Q: The target is the NADP-dependent 3-hydroxy acid dehydrogenase YdfG from Bacteroidota.

Target sequence: MIDTNIKGLLYISRIVSEKMKERGYGHIINVGSIAGKSVYPAGNVYCATKHAVDALSKGMLMDLYPYNIKVSQICPGAVETEFSEVRFKGDKAKAASVYKGFTPLSAEDVADVIRYMVTAPPHVNIADVVIMPTAQASPTLIKKE

Starting minibinder: MALLLRVGNRELVFISDEDPAMIIMSPFPEPGARAELTDADTGERRAYRYDPEEDRWVEVPVQ

Backbone model:
């Protein structure tokens, strides 16, 4: 997990950023997690991996901002597992069984934020966004009814 | 993984350890828009067209 995620991020950032530097503009969005901001029991490797993504996203911003390249990250909390198939044609009752007791983020909730981030004016970079269900305060603190 | 998304006059790169395709296409539902995703590791390409009647992206053949 760590080797794959970190090596992939470094390789992609190098290749992609060179093309964007030549073009003179670009926007890289790292899809992180609230696990990159805090830790929880039994998730130490996953959280460490997401913390590395958080750190690398910040480093990419520092390295690439002089080249008119935006670097942002979005860090969701709990999201429906089938939201990509559910948004238009899926069975929303099926998703509800996985998240019984609270309302998780939908694909549309995350997409709305991404849209705002990527459509911001050229002089604005929304660099780091955490989005969570209102019932969630951390990776492990979820108010269930 | 890294996906290069081309839609309209935008070229965006999304980096995720999960397949982000459905998340990253949802923000750009412009009528008649085409989107092209390229996996930066494998070079695999996927193409989509926004269907305003169904309010969804439909996979189409790559060009």
């Amino acid at each position: 997990m760590i080797d794959t995620n970190i090596k992939g991020l470094l390789y992609i950032s190098r290749i992609v950023s060179e093309k964007m530097k030549e073009r003179g503009y670009g926007h890289i969005i790292n899809v992180g997690s609230i696990a990159g901001k805090s830790v929880y029991p039994a998730g130490n490797v996953y959280c460490a991996t997401k913390h590395a993504v958080d750190a690398l996203s910040k480093g990419m911003l520092m390295d690439l901002y002089p080249y008119n390249i935006k670097v942002s990250q979005i860090c969701p909390g709990a999201v429906e597992t089938e939201f990509s198939e559910v948004r238009f044609k899926g069975d929303k009752a099926k998703a509800a069984s996985v998240y019984k007791g609270f309302t998780p983020l939908s694909a549309e909730d995350v997409a709305d934020v991404i849209r705002y981030m990527v459509t911001a004016p050229p002089h604005v970079n929304i660099a780091d966004v955490v989005i969570m269900p209102t019932a969630q305060a951390s990776p492990t603190l979820i108010k269930k009814e | 993984m890294a996906l290069l998304l081309r839609v309209g006059n935008r070229e965006l790169v999304f980096i995720s350890d999960e397949d982000p395709a459905m998340i990253i296409m949802s923000p750009f539902p412009e009528p008649g828009a085409r989107a092209e995703l390229t996996d930066a590791d494998t070079g695999e390409r996927r193409a989509y067209r926004y269907d305003p009647e169904e309010d969804r992206w439909v996979e189409v053949p790559v060009q």

A: All structures here, and all gains or losses in binding, are computed rather than measured.

Q: The first step is I15→E/R56→K. Binder I15 pairs its backbone with target I29 and V31 and rests against L9, I28 and N30; binder R56 has no steady contact. Would you expect this to help engagement?

A: No, it should greatly hinder it, so the start remains the current lead. No reliable pose emerges, perhaps because glutamate brings charge into a largely nonpolar site.

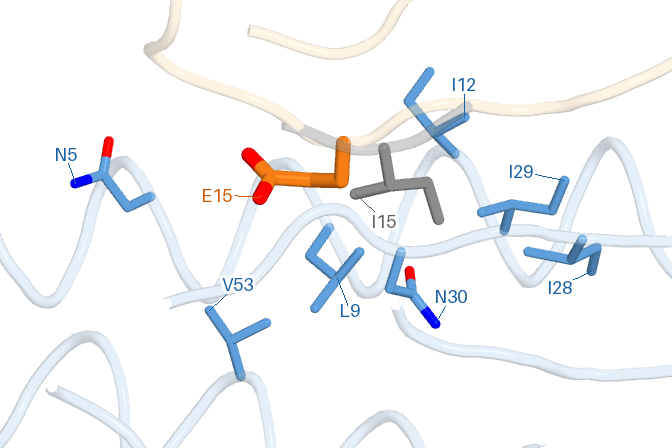
I15→E near target L9, I28 and N30, with the old side chain gray, the new orange and target residues blue. The close-ups each come from a single predicted structure, whose polar contacts are dashed; the text counts only contacts that most of the models share.

Q: Binder D17 forms a salt bridge with target K50, while binder I23 grazes target A111 and I114. Does D17→N/I23→V retain, exceed or fall short of the lead's binding?

A: It is predicted to fall short, with no dependable pose. Losing the salt bridge may contribute.

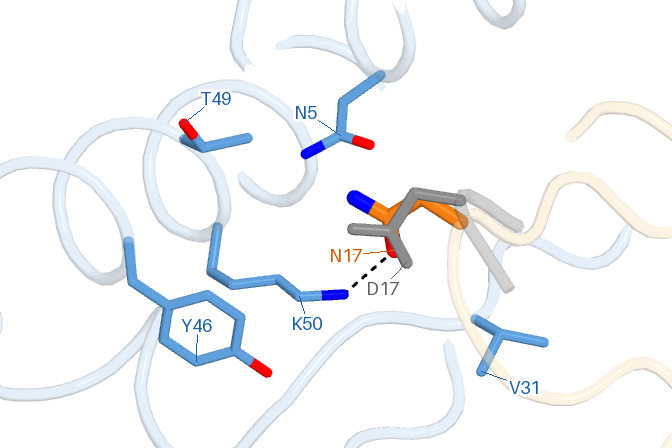
D17→N near target Y46 and K50.

Q: Binder E11 pairs with the charge of target R23. Is E11→Y/I23→V predicted to be an improvement?

A: No, a large setback, without a convincing pose. Tyrosine cannot replace that charge, though I23→V may share the blame.

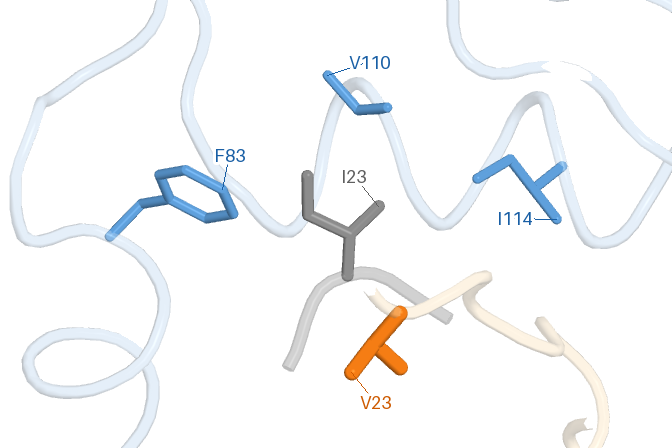
I23→V, overlaid on the earlier pose, near target V110 and I114.

Q: Binder F14 lies against target I29 and I114. Should F14→I/D17→L help?

A: No, it should hinder engagement. The pose is uncertain; losing either the aromatic ring or the charge facing target K50 could matter.

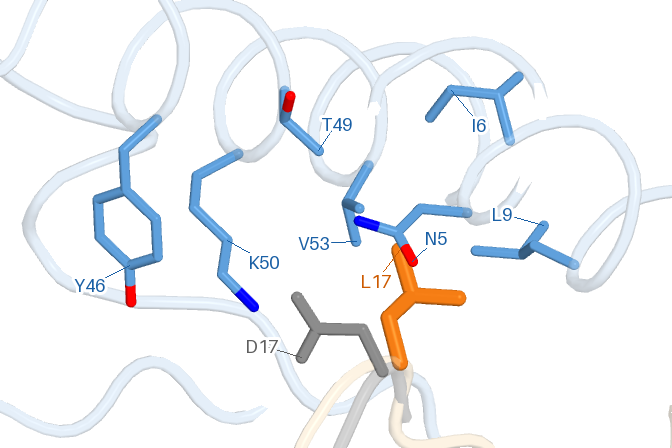
D17→L near target Y46 and K50.

Q: Binder L4 has no steady contact, and R10 touches target T119. How does L4→K/R10→V compare?

A: Its predicted binding falls far short, with no trustworthy pose to explain why.

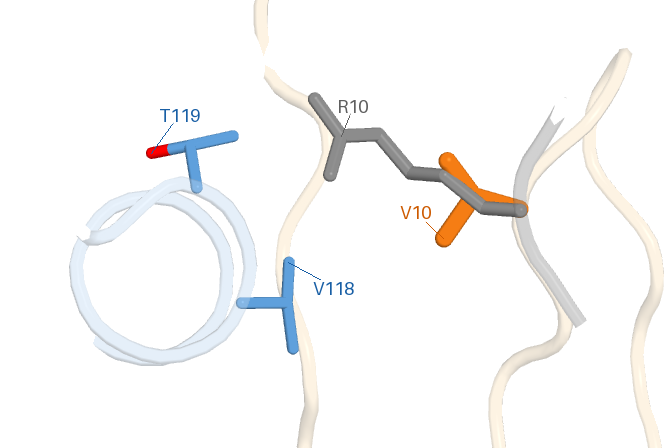
R10→V, overlaid on the earlier pose, near target V118 and T119.

Q: Binder loop residue P27 touches target A111 and R115, its backbone hydrogen-bonding to the latter; binder E54 lacks steady contacts. Is P27→I/E54→F an improvement?

A: No, roughly equal in prediction, so the start stays. Isoleucine meets target A111 and I114, perhaps offsetting the lost bond.

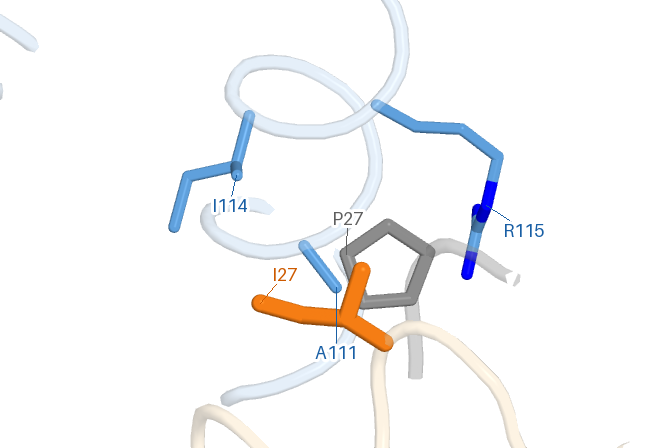
P27→I near target A111, I114 and R115.

Q: On the binder's second strand, L12 touches target V118, and binder V13 touches target V16 and M20. Would you expect L12→V/V13→L to help?

A: Yes, it should help greatly, and it becomes the current lead. The pose shifts: V12 adds target H27 and I29, while L13 meets target S13, V16 and I28 and keeps the backbone pairing. Neighboring strand side chains point opposite ways, so the exchange may fit both faces better.

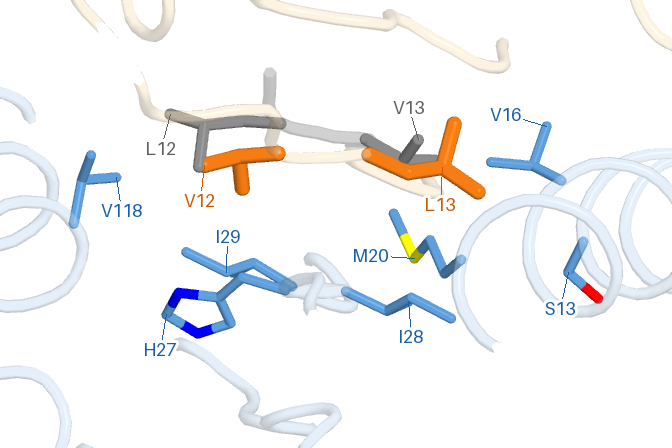
L12→V/V13→L near target V16, H27, I28, I29 and V118.

Q: Binder F28 covers target I114, R115 and V118, and binder F14 still meets target I29 and I114. Does F14→Q/F28→L retain the new lead's binding?

A: It is predicted to fall far short, with no reliable pose. This nonpolar surface probably favors at least one of those rings.

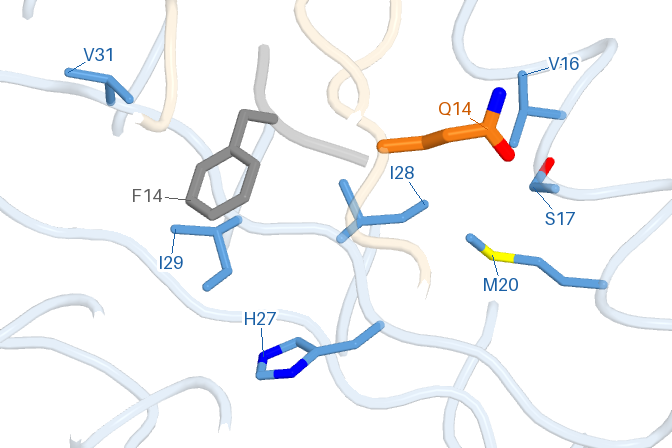
F14→Q, overlaid on the earlier pose, near target I29 and V31.

Q: Binder V12 touches target H27, I29 and V118; binder A40 touches target G8 and L9. Is V12→L/A40→P a predicted improvement?

A: No, a large step backward. L12 lacks the contact with target I29, and binder R10 and F28 also lose contacts. Leucine may fit poorly, though proline could strain its loop despite keeping its partners.

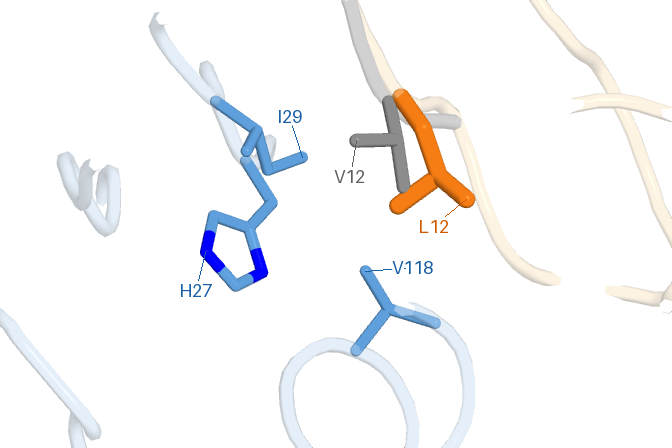
V12→L near target H27, I29 and V118.

Q: In the binder's loops, N9 brushes target Y25, and E30 forms a salt bridge with target R115. Should N9→D/E30→D help?

A: Yes, it should, and both swaps carry forward. Each keeps its partner, while binder R10 gains a hydrogen bond to target A120's backbone but nears the like-charged target K70. These contacts don't clearly explain the gain.

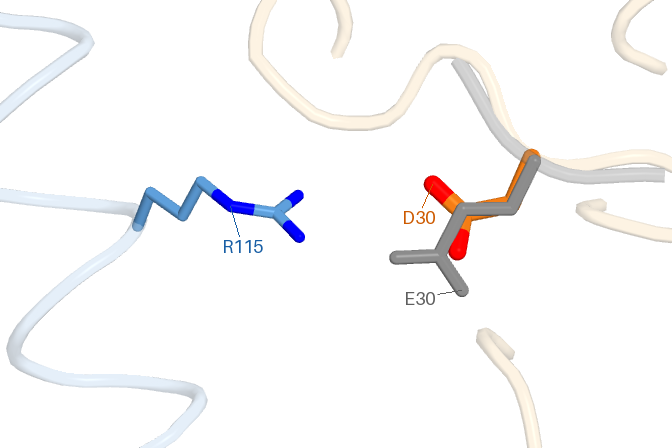
E30→D beside target R115.

Q: Binder D19 grazes target F83; binder M22 has no steady contact. Does D19→L/M22→E match the lead's binding?

A: It is predicted to exceed it and becomes the current lead. L19 settles against target V31 and F83, which plausibly prefer leucine to a charge. Binder E11 gains backbone pairing with target H27. E22 makes no steady contact, but could still contribute.

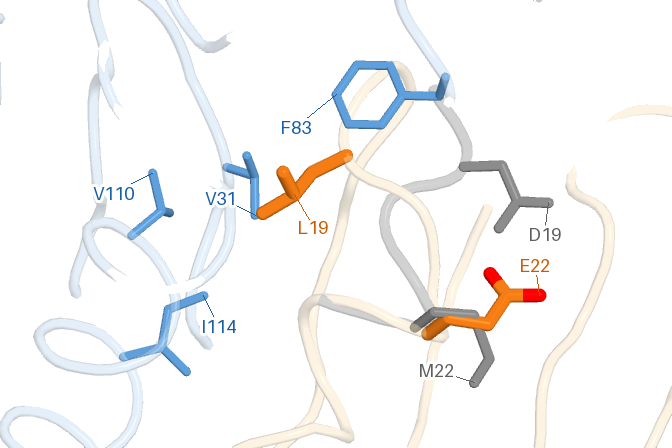
D19→L/M22→E, with the old binder overlaid on the new pose, and target V31 and F83.

Q: Binder R10 hydrogen-bonds to the backbone of target V118, T119 and A120; binder P27 still meets target A111 and R115. Is R10→K/P27→I an improvement?

A: No, a predicted step backward. K10 touches target V118 without those bonds, I27 adds target I114, and binder D30 loses its salt bridge. P27→I seemed tolerated earlier, which tentatively points to losing arginine's branched hydrogen-bonding group.

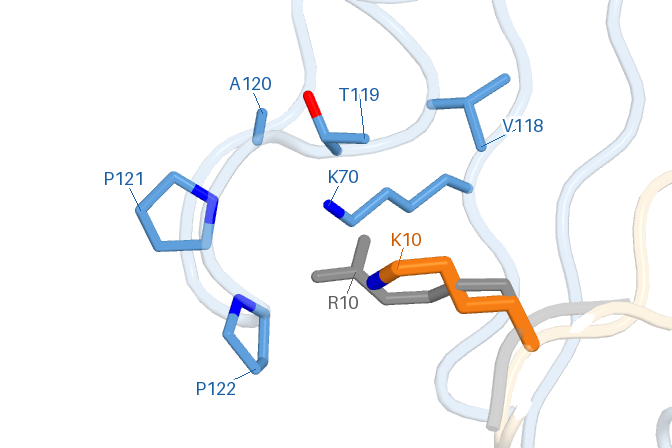
R10→K near target V118, T119 and A120.

Q: Binder L13 touches target V16 and I28, and binder F28 covers the target helix around I114. Would L13→V/F28→K help?

A: No, it should hinder engagement severely. V13 trades target I28 for M20, K28 finds no steady partner, and bonds to target R115 disappear. Either swap could weaken nonpolar packing.

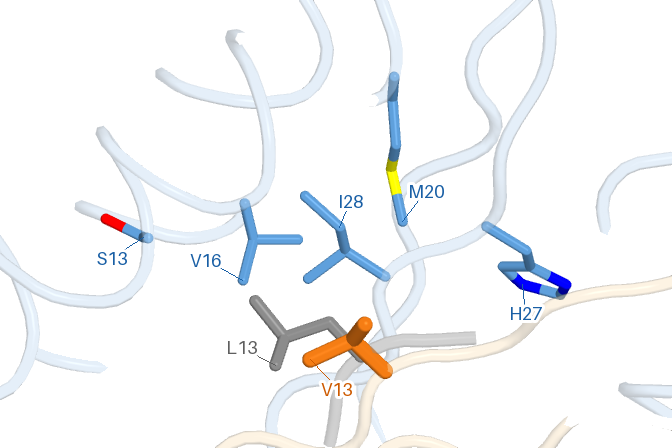
L13→V near target V16, M20 and I28.

Q: Binder E11 bridges to target R23, and binder L19 rests on target V31 and F83. Where does E11→L/L19→P stand against the lead?

A: Far short in predicted binding. L11 touches target M20 and Y25 but forfeits the salt bridge, while P19 keeps the same partners. Lost charge or a stiffened loop may be responsible.

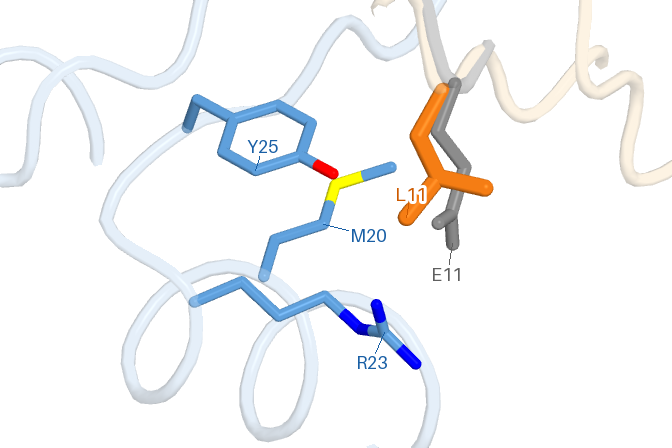
E11→L near target M20, R23 and Y25.

Q: Binder I23 now touches target A107, and binder L13 still meets target V16 and I28. Is L13→G/I23→Q a predicted improvement?

A: No, a large setback. Q23 still reaches A107, while G13 keeps only backbone pairing. Glycine probably leaves a gap and loosens the strand, although glutamine may also cost something.

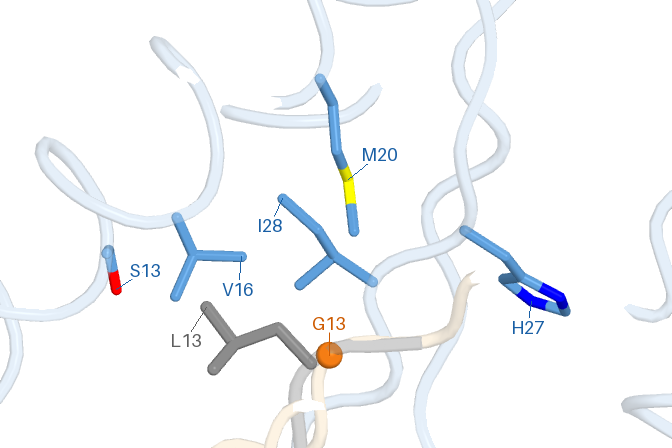
L13→G near target V16 and I28.

Q: Binder D9 skims target Y25, and binder I15 contacts target L9 and N30. Would you expect D9→Y/I15→W to help?

A: No, it should hinder engagement. Y9 only brushes target Y25 and P122, W15 meets target N5, L9 and V53, and binder R10 loses its bond to target A120. Tryptophan may be too bulky here.

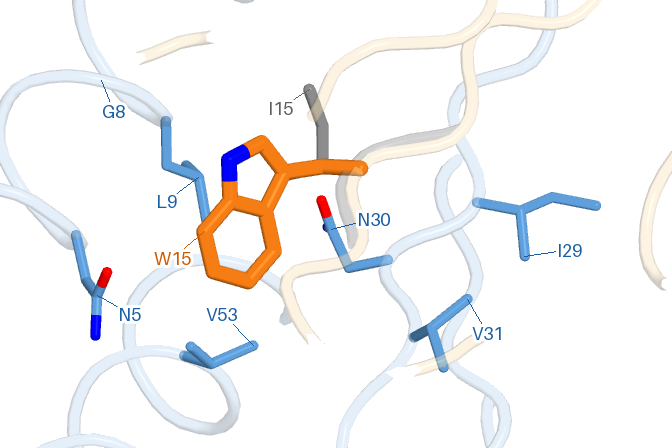
I15→W near target N5, L9 and V53.

Q: Which design ranks best overall?

A: The one carrying N9→D/L12→V/V13→L/D19→L/M22→E/E30→D. It is predicted to bind far better than the start, with a confidently modelled interface.

Its sequence: MALLLRVGDREVLFISDELPAEIIMSPFPDPGARAELTDADTGERRAYRYDPEEDRWVEVPVQ

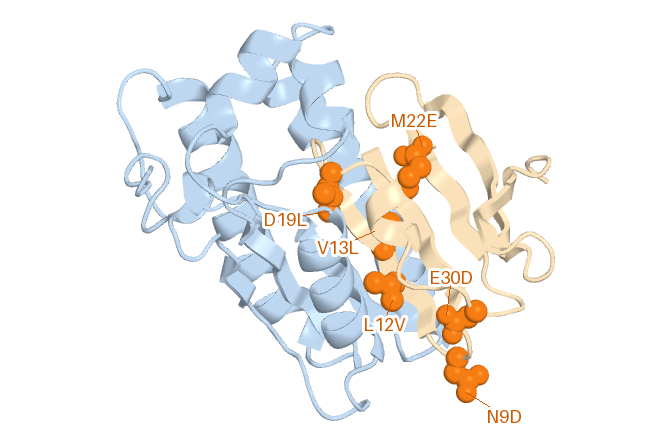
The final complex, target pale blue and binder pale orange, with side chains that differ from the start as orange spheres.

Q: What does this target want from a binder?

A: The predictions favor a binder strand whose residues 11, 13 and 15 pair with the backbone of target H27, I29 and V31. Its nonpolar side chains need suitable sizes: compact V12, longer L13, aromatic F14 and branched I15. From the binder's loops, L19 covers target V31 and F83, and F28 covers the target helix around I114.

Around that core, they favor binder R10 bonding to the target backbone, and acidic binder residues at 11, 17 and 30 facing target R23, K50 and R115, respectively.

They argue against removing those charges, putting polar groups at binder positions 14, 15 or 28, shrinking 13, or enlarging 12 or 15. Because the swaps come in pairs, each single-position preference remains an inference.